# Mutating a nanobody against Pseudomonas dihydromonapterin reductase

A phenylalanine on a helix, in the company of leucines and valines, marks the site on Pseudomonas dihydromonapterin reductase where this nanobody is modelled to sit.

Target sequence: MALYGDFSCETGIMAFIDLLKTQTSSLRAVVHNASEWLAETPGEEADNFTRMFSVHMLAPYLINLHCEQLLTASEVADIVHISDDVTRKGSSKHIAYCATKAGLESLTLSFAARFAPLVKVNGIAPALLMFQPKDDAAYRANALAKSALGIEPGAEVIYQSLRYLLDSTYVTGTTLTVNGGRHVK

Starting nanobody: QVQLQESGGGLVQAGGSLRLSCAASGGTSSINQMAWFRQAPGKAREFAAGIIISIGFTDYEDSVKGRFTISRDNAKNTMYLQMNSLKPEDTAVYYCAATSIPSVFDFGNGGLFQYWGKGTQVTVSS

This is the structural model for those sequences.
Amino acid sequence: MALYGDFSCETGIMAFIDLLKTQTSSLRAVVHNASEWLAETPGEEADNFTRMFSVHMLAPYLINLHCEQLLTASEVADIVHISDDVTRKGSSKHIAYCATKAGLESLTLSFAARFAPLVKVNGIAPALLMFQPKDDAAYRANALAKSALGIEPGAEVIYQSLRYLLDSTYVTGTTLTVNGGRHVK
Amino acid sequence: QVQLQESGGGLVQAGGSLRLSCAASGGTSSINQMAWFRQAPGKAREFAAGIIISIGFTDYEDSVKGRFTISRDNAKNTMYLQMNSLKPEDTAVYYCAATSIPSVFDFGNGGLFQYWGKGTQVTVSS
Repeated sequence: MALYGDFSCETGIMAFIDLLKTQTSSLRAVVHNASEWLAETPGEEADNFTRMFSVHMLAPYLINLHCEQLLTASEVADIVHISDDVTRKGSSKHIAYCATKAGLESLTLSFAARFAPLVKVNGIAPALLMFQPKDDAAYRANALAKSALGIEPGAEVIYQSLRYLLDSTYVTGTTLTVNGGRHVK
Repeated sequence: QVQLQESGGGLVQAGGSLRLSCAASGGTSSINQMAWFRQAPGKAREFAAGIIISIGFTDYEDSVKGRFTISRDNAKNTMYLQMNSLKPEDTAVYYCAATSIPSVFDFGNGGLFQYWGKGTQVTVSS
């Protein structure tokens, strides 16, 4: 039996939660990394916003609330929200996306307060991780110049951040900025 | 339907090394997590090592940490377990497991794993 979740609507989110509860009585962690990157496309603005609200905010919110008992049944439990460094400055091209990712970071604070002391709740806000094959040299050079470290870090930096958060006994309610120093350049 | 095939088991002397492989086939694009479990004679099956594919996060049981390394070749849909500094207590049947459950994990919870291989025997002699 495969668990499947359509996080773009409440019905899909609740179906996933219900099926998950039939599969287990405890959870070690929840990592919310489902993401969609939709622009202000003419004629689709409200639909794109609503969809990204559901995937980035409503799904983590409902999953966290309804999985609290599963998490507290474990000796050690964590929630981690994968947001985006872009929320630090915003974007003229992805306004709704940034709003929903900032909302996700707010959920980190509120759930950390609510689920303490039994569940730690944190976030990771990455910037550039990896280029796509179609990205040309000019695009790559411009993107690299935006950070102080100036490198393509790969997905490994998210793994390192997640390991740190899960292993920590005294970190909750924070979002780690993993952006190569973009905010100080 | 996802199928998992382990290989690489065998007999080795204490202090030696083995590399286990788990090849995944059928419907594999939905697999989000993979793990190695092991079952020693007369004992319950226990978690040894796991990986969350979408983010590459790995974790290990304390008794194998520093000696075992899990890795994955995404192009081949194959997971590996490099086992170094083997001890007699590492003797067990090693099972590959996988699941398509998004967002949640508890590697020690075998109930979250939907697909299982048939296992491969690892025997470490003193």

Residues are numbered sequentially along each chain, not by an antibody scheme. All structures, and all verdicts on whether binding rises, falls or holds, are computed rather than measured.

Initially, the nanobody's CDR3 loop pairs its backbone with target strand residues A29 and V31 and rests against target F16 and L20. CDR2 meets a target helix, where binder D59 forms a salt bridge with target R163. Each step mutates the parent sequence, meaning the best design so far.

1. The first mutations are I101→T/D106→I/G111→R. In the parent, binder I101 lies against target L3 and F16, binder D106 against target L27 and R28, and binder G111 grazes target Q23. The variant's affinity is estimated to be far lower than that of the parent sequence, which stays. No reliable pose emerges, so contacts cannot explain the loss.

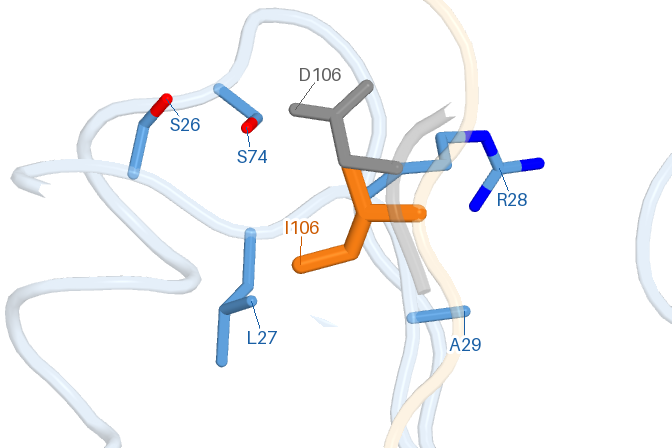
D106→I overlaid on the parent's pose near target L27, R28 and A29, with the old side chain gray, the new one orange and target residues blue. Throughout, dashed lines are the polar contacts of just the one model drawn; only those that persist from model to model count as bonds in the text.

2. In I55→R/I101→W/L112→I, binder I55 starts in light contact with target N33, Y159 and L162. Binder I101 meets target L3 and F16, and binder L112 meets target T24 and L27. With these mutations, the binder is predicted to underperform the parent sequence badly, and they are dropped. Its placement is uncertain, though added bulk or charge may suit these largely nonpolar surroundings poorly.

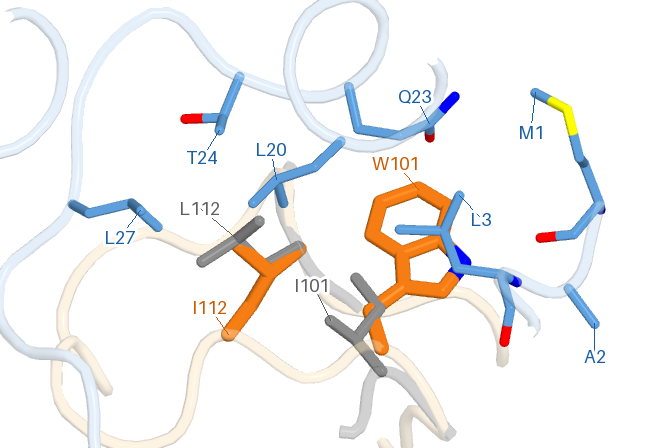
I101→W and L112→I overlaid on the parent's pose near target L3, L20, T24 and L27.

3. S54→T/I55→Q/V104→M alters binder S54, which hydrogen-bonds to target N33, its lightly engaged neighbor I55, and binder V104, which nestles against target L20, L27 and V30. This sequence is expected to bind much more loosely, so the parent remains. No trustworthy pose shows whether the longer methionine fits where valine sat.

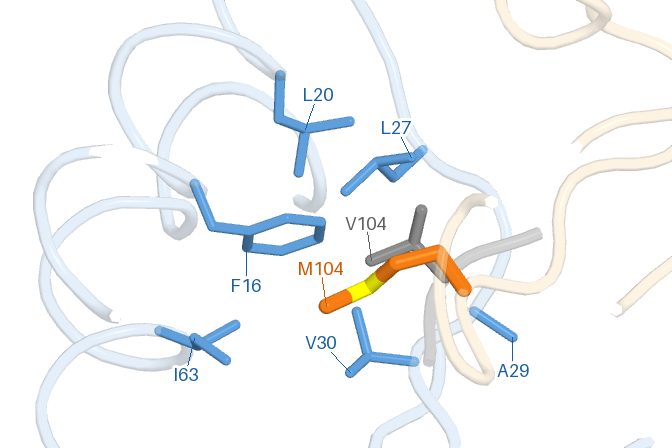
V104→M among target F16, L20, L27 and V30.

4. V104→I/N109→H/L112→M changes only CDR3. Binder V104 contacts target L20, L27 and V30, binder N109 hydrogen-bonds to target T24, and binder L112 rests on target T24 and L27. For this variant, computed association is strongly disfavored relative to the parent sequence, which is kept. The complex is too uncertain to pin the loss on any one mutation.

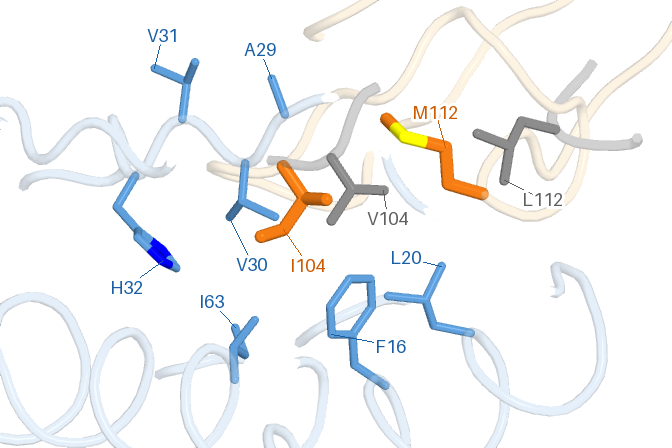
V104→I and L112→M with target F16, L20, V30 and V31.

5. I55→T/G111→K/L112→P replaces two marginal binder contacts, I55 near target N33 and G111 near target Q23, along with binder L112 on target T24 and L27. Should these mutations be made, recognition is predicted to deteriorate sharply, so the parent stands. There is no dependable pose, but losing a flexible glycine and placing a proline next door could distort CDR3.

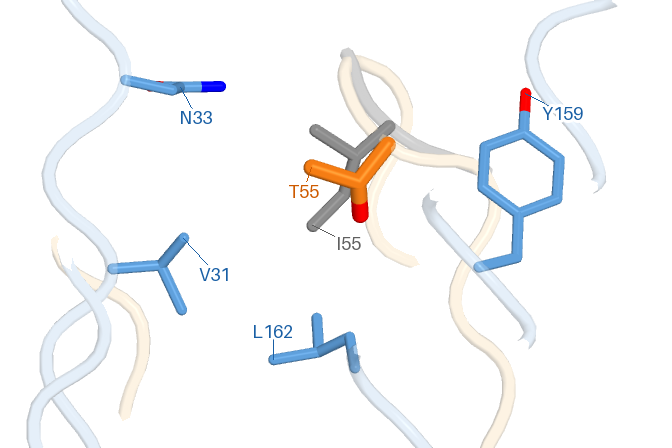
I55→T overlaid on the parent's pose near target N33, Y159 and L162.

6. Next comes I55→F/S103→D/V104→I. Binder I55 only brushes target N33, Y159 and L162, binder S103 shares a backbone hydrogen bond with target V31, and binder V104 sits against target L20, L27 and V30. The variant's affinity is estimated to be higher than that of the parent sequence, which it replaces.

Binder F55 now presses on target N33 and I158. Binder D103 keeps the backbone bond, contacts target V31 and H32, and hydrogen-bonds to the backbone of target N33, while binder I104 retains valine's partners. Elsewhere, binder F105 trades target A29 for L162, binder Q114 gains target L3, and binder S54 loses its bond to target N33. Fuller packing around the strand may explain the gain, though no mutation is isolated. V104→I also appears in step 4, so a losing combination need not condemn each member.

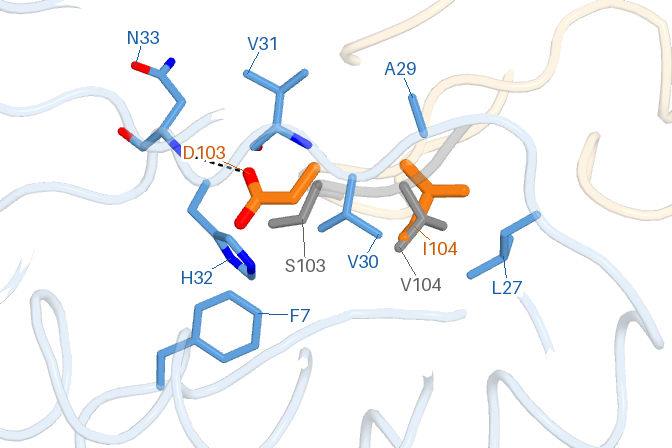
S103→D and V104→I beside target V30, V31, H32 and N33.

7. D103→L/D106→L/Q114→N removes two binder aspartates: D103, lying along target V31 to N33, and D106, which contacts target R28 and bonds to its backbone. Binder Q114 touches target A2 and L3. With these mutations, the binder is predicted to outperform the parent sequence, and all three carry forward.

Binder L103 reaches target F16, V30 and H32, binder L106 lies against target R28, A29 and L166, and binder N114 hydrogen-bonds to the backbone of target L3. The backbone bond with target V31 passes from binder position 103 to I104, which leaves target L20. The loop seems to reseat itself so that leucines cover nonpolar surface, where burying a carboxylate would be costly.

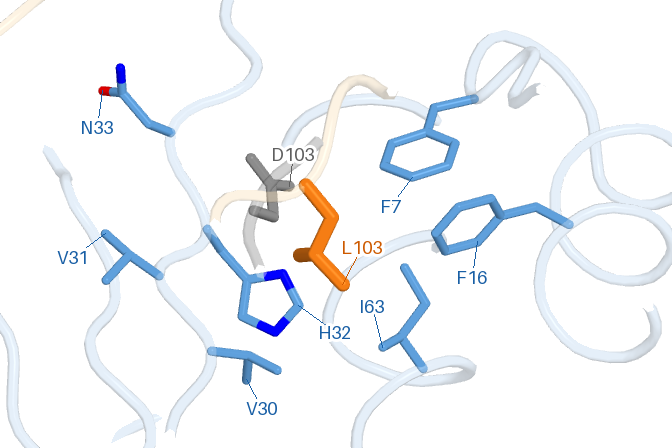
D103→L among target F7, F16, V30 and H32.

8. In F57→L/T58→I/I101→T, the outgoing binder F57 spans target Y159, L162, R163 and L166. The backbone of binder T58 bonds to target R163, and binder I101 meets target L3 and F16. This sequence is expected to bind far more loosely than the parent and is set aside. Binder L57 keeps only target Y159 and L162, the backbone of binder I58 bonds to target Y159 instead, and binder T101 loses target F16. Smaller side chains probably leave both patches less well covered.

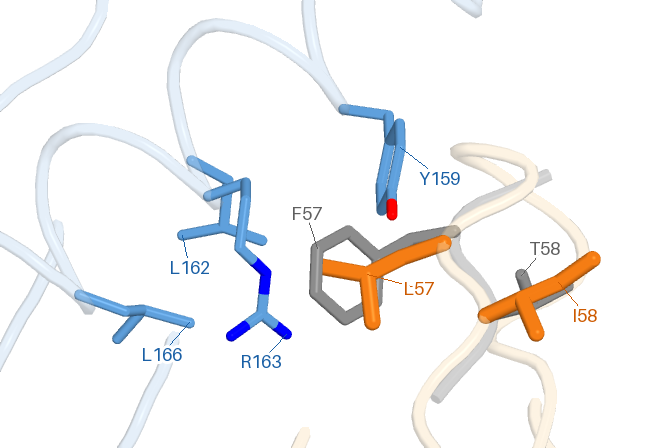
F57→L and T58→I beside target Y159, L162, R163 and L166.

9. L103→G/I104→V/L106→D acts on the middle of CDR3. Binder L103 contacts target F16, V30 and H32, binder I104 target V31 and N33, and binder L106 target R28, A29 and L166. For this variant, modelled association is heavily disfavored relative to the parent sequence, which stays. The pose shifts: binder G103 takes over the backbone bond to target V31, binder V104 returns to target L20, L27 and V30, and binder D106 bonds to target S26 but misses L166. Losing the packing of both leucines is a likely cause.

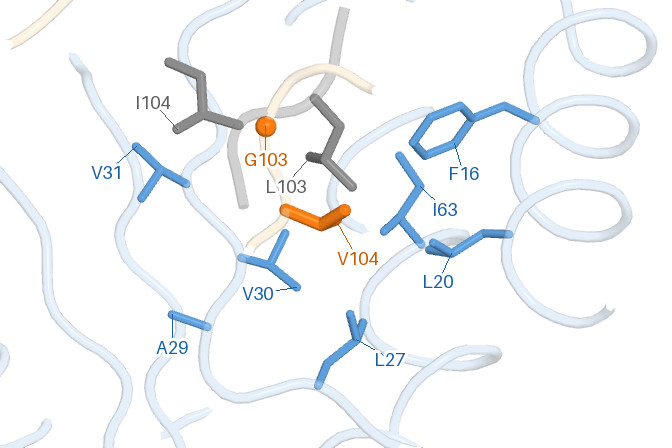
I104→V and L103→G with target F16, L20, L27, V30 and V31.

10. F55→P/F57→G/D59→E changes only CDR2. Binder F55 rests on target N33 and I158, binder F57 lies along the target helix from Y159 to L166, and binder D59 pairs with target R163. Should these mutations be made, recognition is expected to deteriorate greatly, so the parent is retained. Binder E59 preserves the salt bridge and bonds to target Y159, but binder P55 keeps only target I158 and binder G57 hardly reaches the helix. The polar contacts apparently cannot make up for two lost aromatic rings.

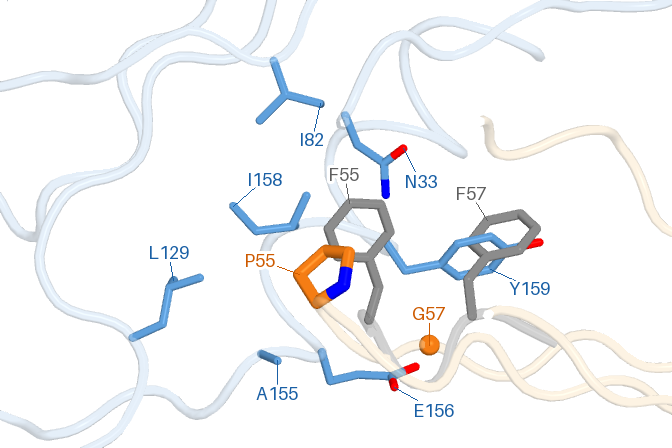
F55→P and F57→G near target N33, E156, I158 and Y159.

11. G56→V/F57→L/L103→D involves binder G56, which skims target Y159, binder F57 on the same helix, and binder L103 against target F16, V30 and H32. The variant's affinity is estimated to be far below that of the parent sequence, and it is discarded. No reliable pose is available, although the result fits the idea that this parent prefers a ring at 57 and a nonpolar residue at 103.

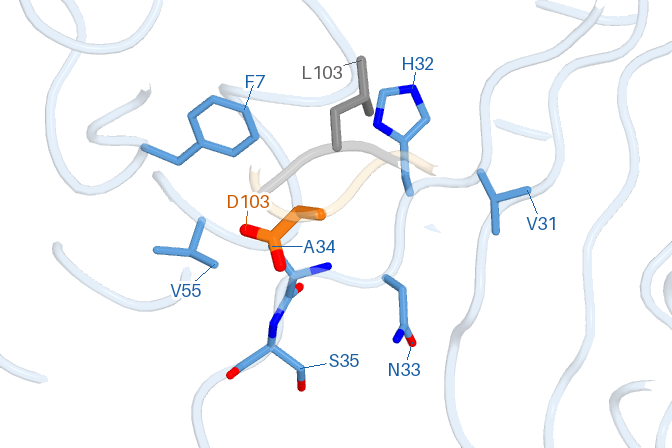
L103→D overlaid on the parent's pose near target F7, V31, H32 and N33.

12. F55→K/I101→T/I104→A replaces three hydrophobic binder residues: F55 on target N33 and I158, I101 on target L3 and F16, and I104 on target V31 and N33. With these mutations, the binder is predicted to fall far short of the parent sequence, which remains. It cannot be placed with confidence, perhaps because nonpolar contact thins at several points at once.

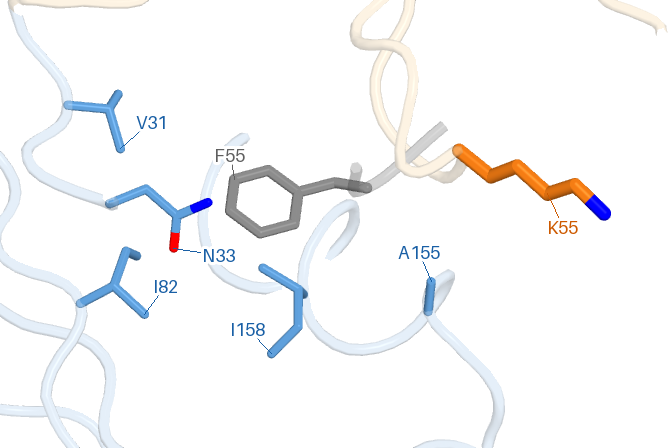
F55→K overlaid on the parent's pose near target N33, I82 and I158.

13. In I101→E/G111→S/N114→L, binder I101 starts on target L3 and F16, binder G111 grazes target Q23, and binder N114 bonds to the backbone of target L3. This sequence is computed to bind much more loosely, leaving the parent in place. Binder S111 bonds to the backbone of target Q23 and binder L114 touches target A2, but binder E101 finds no lasting partner. A charge probably suits the nonpolar patch poorly, and the lost hydrogen bond at 114 may add to the cost.

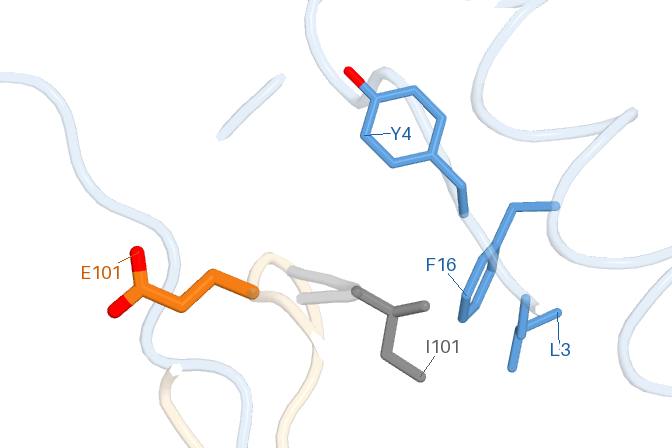
I101→E near target L3, Y4 and F16.

14. T58→D/L106→I/N109→D spans both loops. The backbone of binder T58 bonds to target R163, binder L106 contacts target R28, A29 and L166, and binder N109 now only brushes target T24 and S26. For this variant, predicted association is favored over the parent sequence, so it becomes the parent.

Binder D58 keeps the backbone bond and adds a hydrogen bond to target Y159. Binder I106 retains leucine's partners and pairs its backbone with target A29, while binder D109 hydrogen-bonds to target T24. Isoleucine's β-branching favors an extended backbone, which may help strand pairing, but either aspartate could share the credit.

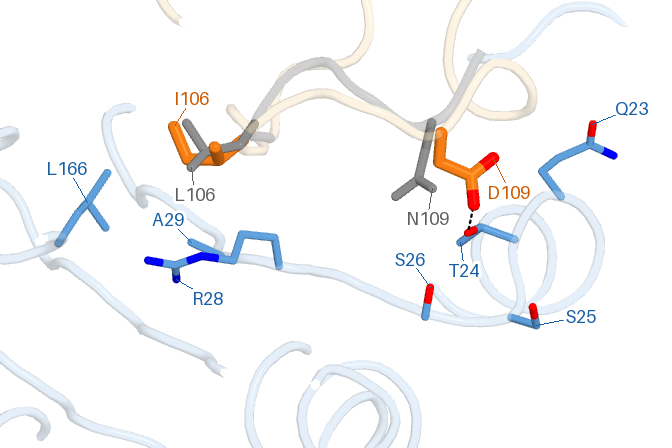
L106→I and N109→D with target T24, R28, A29 and L166.

15. D58→T/I106→D/D109→N restores three starting residues. It replaces binder D58, bonded to target Y159 and R163, binder I106, against target R28, A29 and L166, and binder D109, bonded to target T24. Should these mutations be made, recognition is predicted to deteriorate, so they are not kept. Binder D106 and N109 still form hydrogen bonds, but binder T58 scarcely meets the helix, and binder positions 57 and 106 both lose target L166. A looser hold on that helix is a plausible reason.

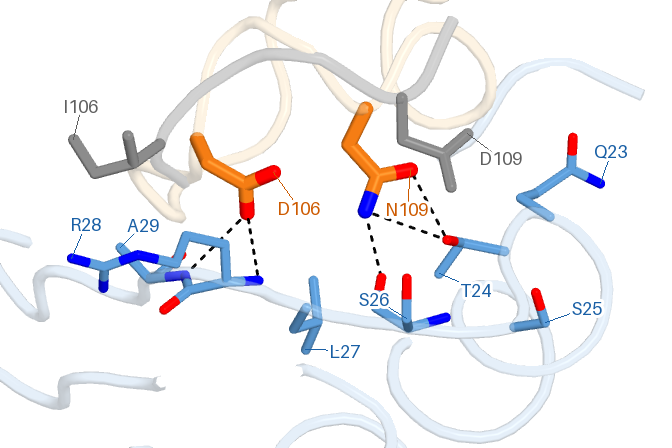
I106→D and D109→N near target T24, S26, R28 and A29.

16. I52→V/F57→M/I104→H changes binder I52, just within reach of target L162, binder F57 on target Y159, L162, R163 and L166, and binder I104 on target V31 and N33. The variant's affinity is estimated to be much lower than that of the parent sequence, which stands. Binder V52 has no stable contact, and binder M57 misses target R163 and L166, as leucine does in step 8. Binder H104 keeps the backbone bond to target V31 but no longer packs against it. Reduced coverage of helix and strand probably contributes.

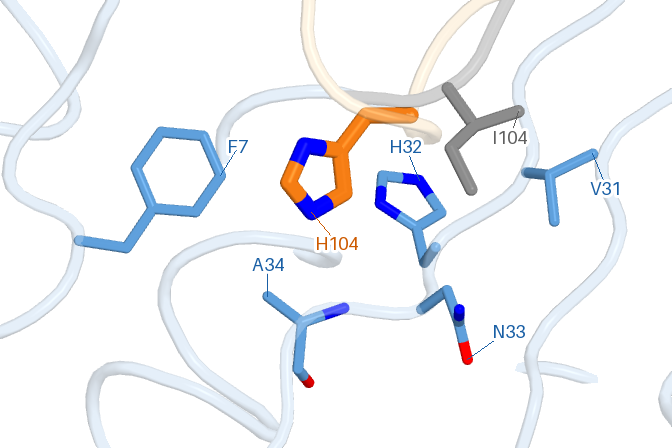
I104→H beside target V31, H32 and N33.

17. I101→R/L103→W/F105→W replaces binder I101 on target L3 and F16, binder L103 on target F16, V30 and H32, and binder F105, which lightly touches target L27, A29 and V30. With these mutations, the binder is expected to underperform the parent sequence by a wide margin, and they are dropped. Three larger side chains may crowd the site, but no dependable pose confirms this.

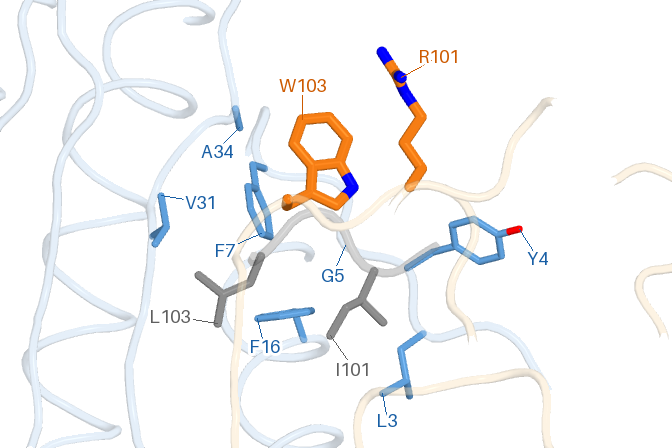
L103→W and I101→R with target L3, F7, F16 and V31.

The best design overall comes from step 14 and accumulates the changes of steps 6, 7 and 14. Relative to the start it carries I55→F/T58→D/S103→L/V104→I/D106→I/N109→D/Q114→N. It is predicted to bind far better than the starting nanobody, and its interface is modelled with confidence.

Final nanobody: QVQLQESGGGLVQAGGSLRLSCAASGGTSSINQMAWFRQAPGKAREFAAGIIISFGFDDYEDSVKGRFTISRDNAKNTMYLQMNSLKPEDTAVYYCAATSIPLIFIFGDGGLFNYWGKGTQVTVSS

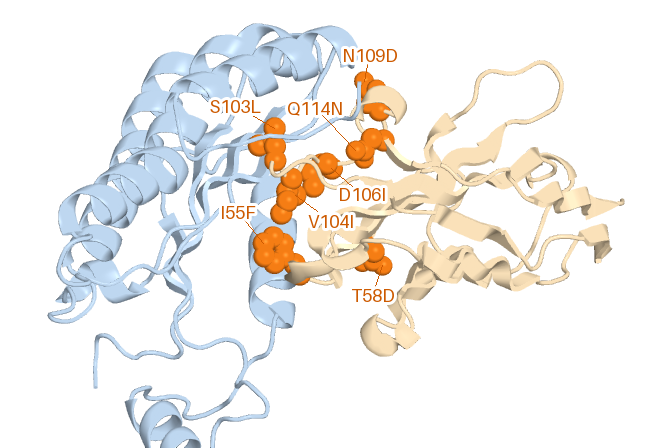
The whole final complex, with the target pale blue, the binder pale orange and side chains that differ from the start as orange spheres.

Against this target, the predictions favor a CDR3 that pairs with the strand while covering the nonpolar surface beside it. Isoleucines at binder positions 104 and 106 make backbone bonds to target V31 and A29. Medium-sized aliphatic side chains at binder 101 and 103 meet target F16, with binder P102 against target F7. In CDR2, they favor phenylalanines at 55, against target N33 and I158, and at 57, spanning the target helix from Y159 to L166.

Polar residues are favored around this core: binder D58 and D59 for target Y159 and R163, binder D109 for target T24, and binder N114 for the backbone of target L3. The predictions argue against polar, charged or very large residues at binder 101, losing the ring at 57, and trading the aliphatic side chains at 103, 104 and 106 for tiny or polar ones. Because every step combines mutations, each of these single-position preferences remains an inference.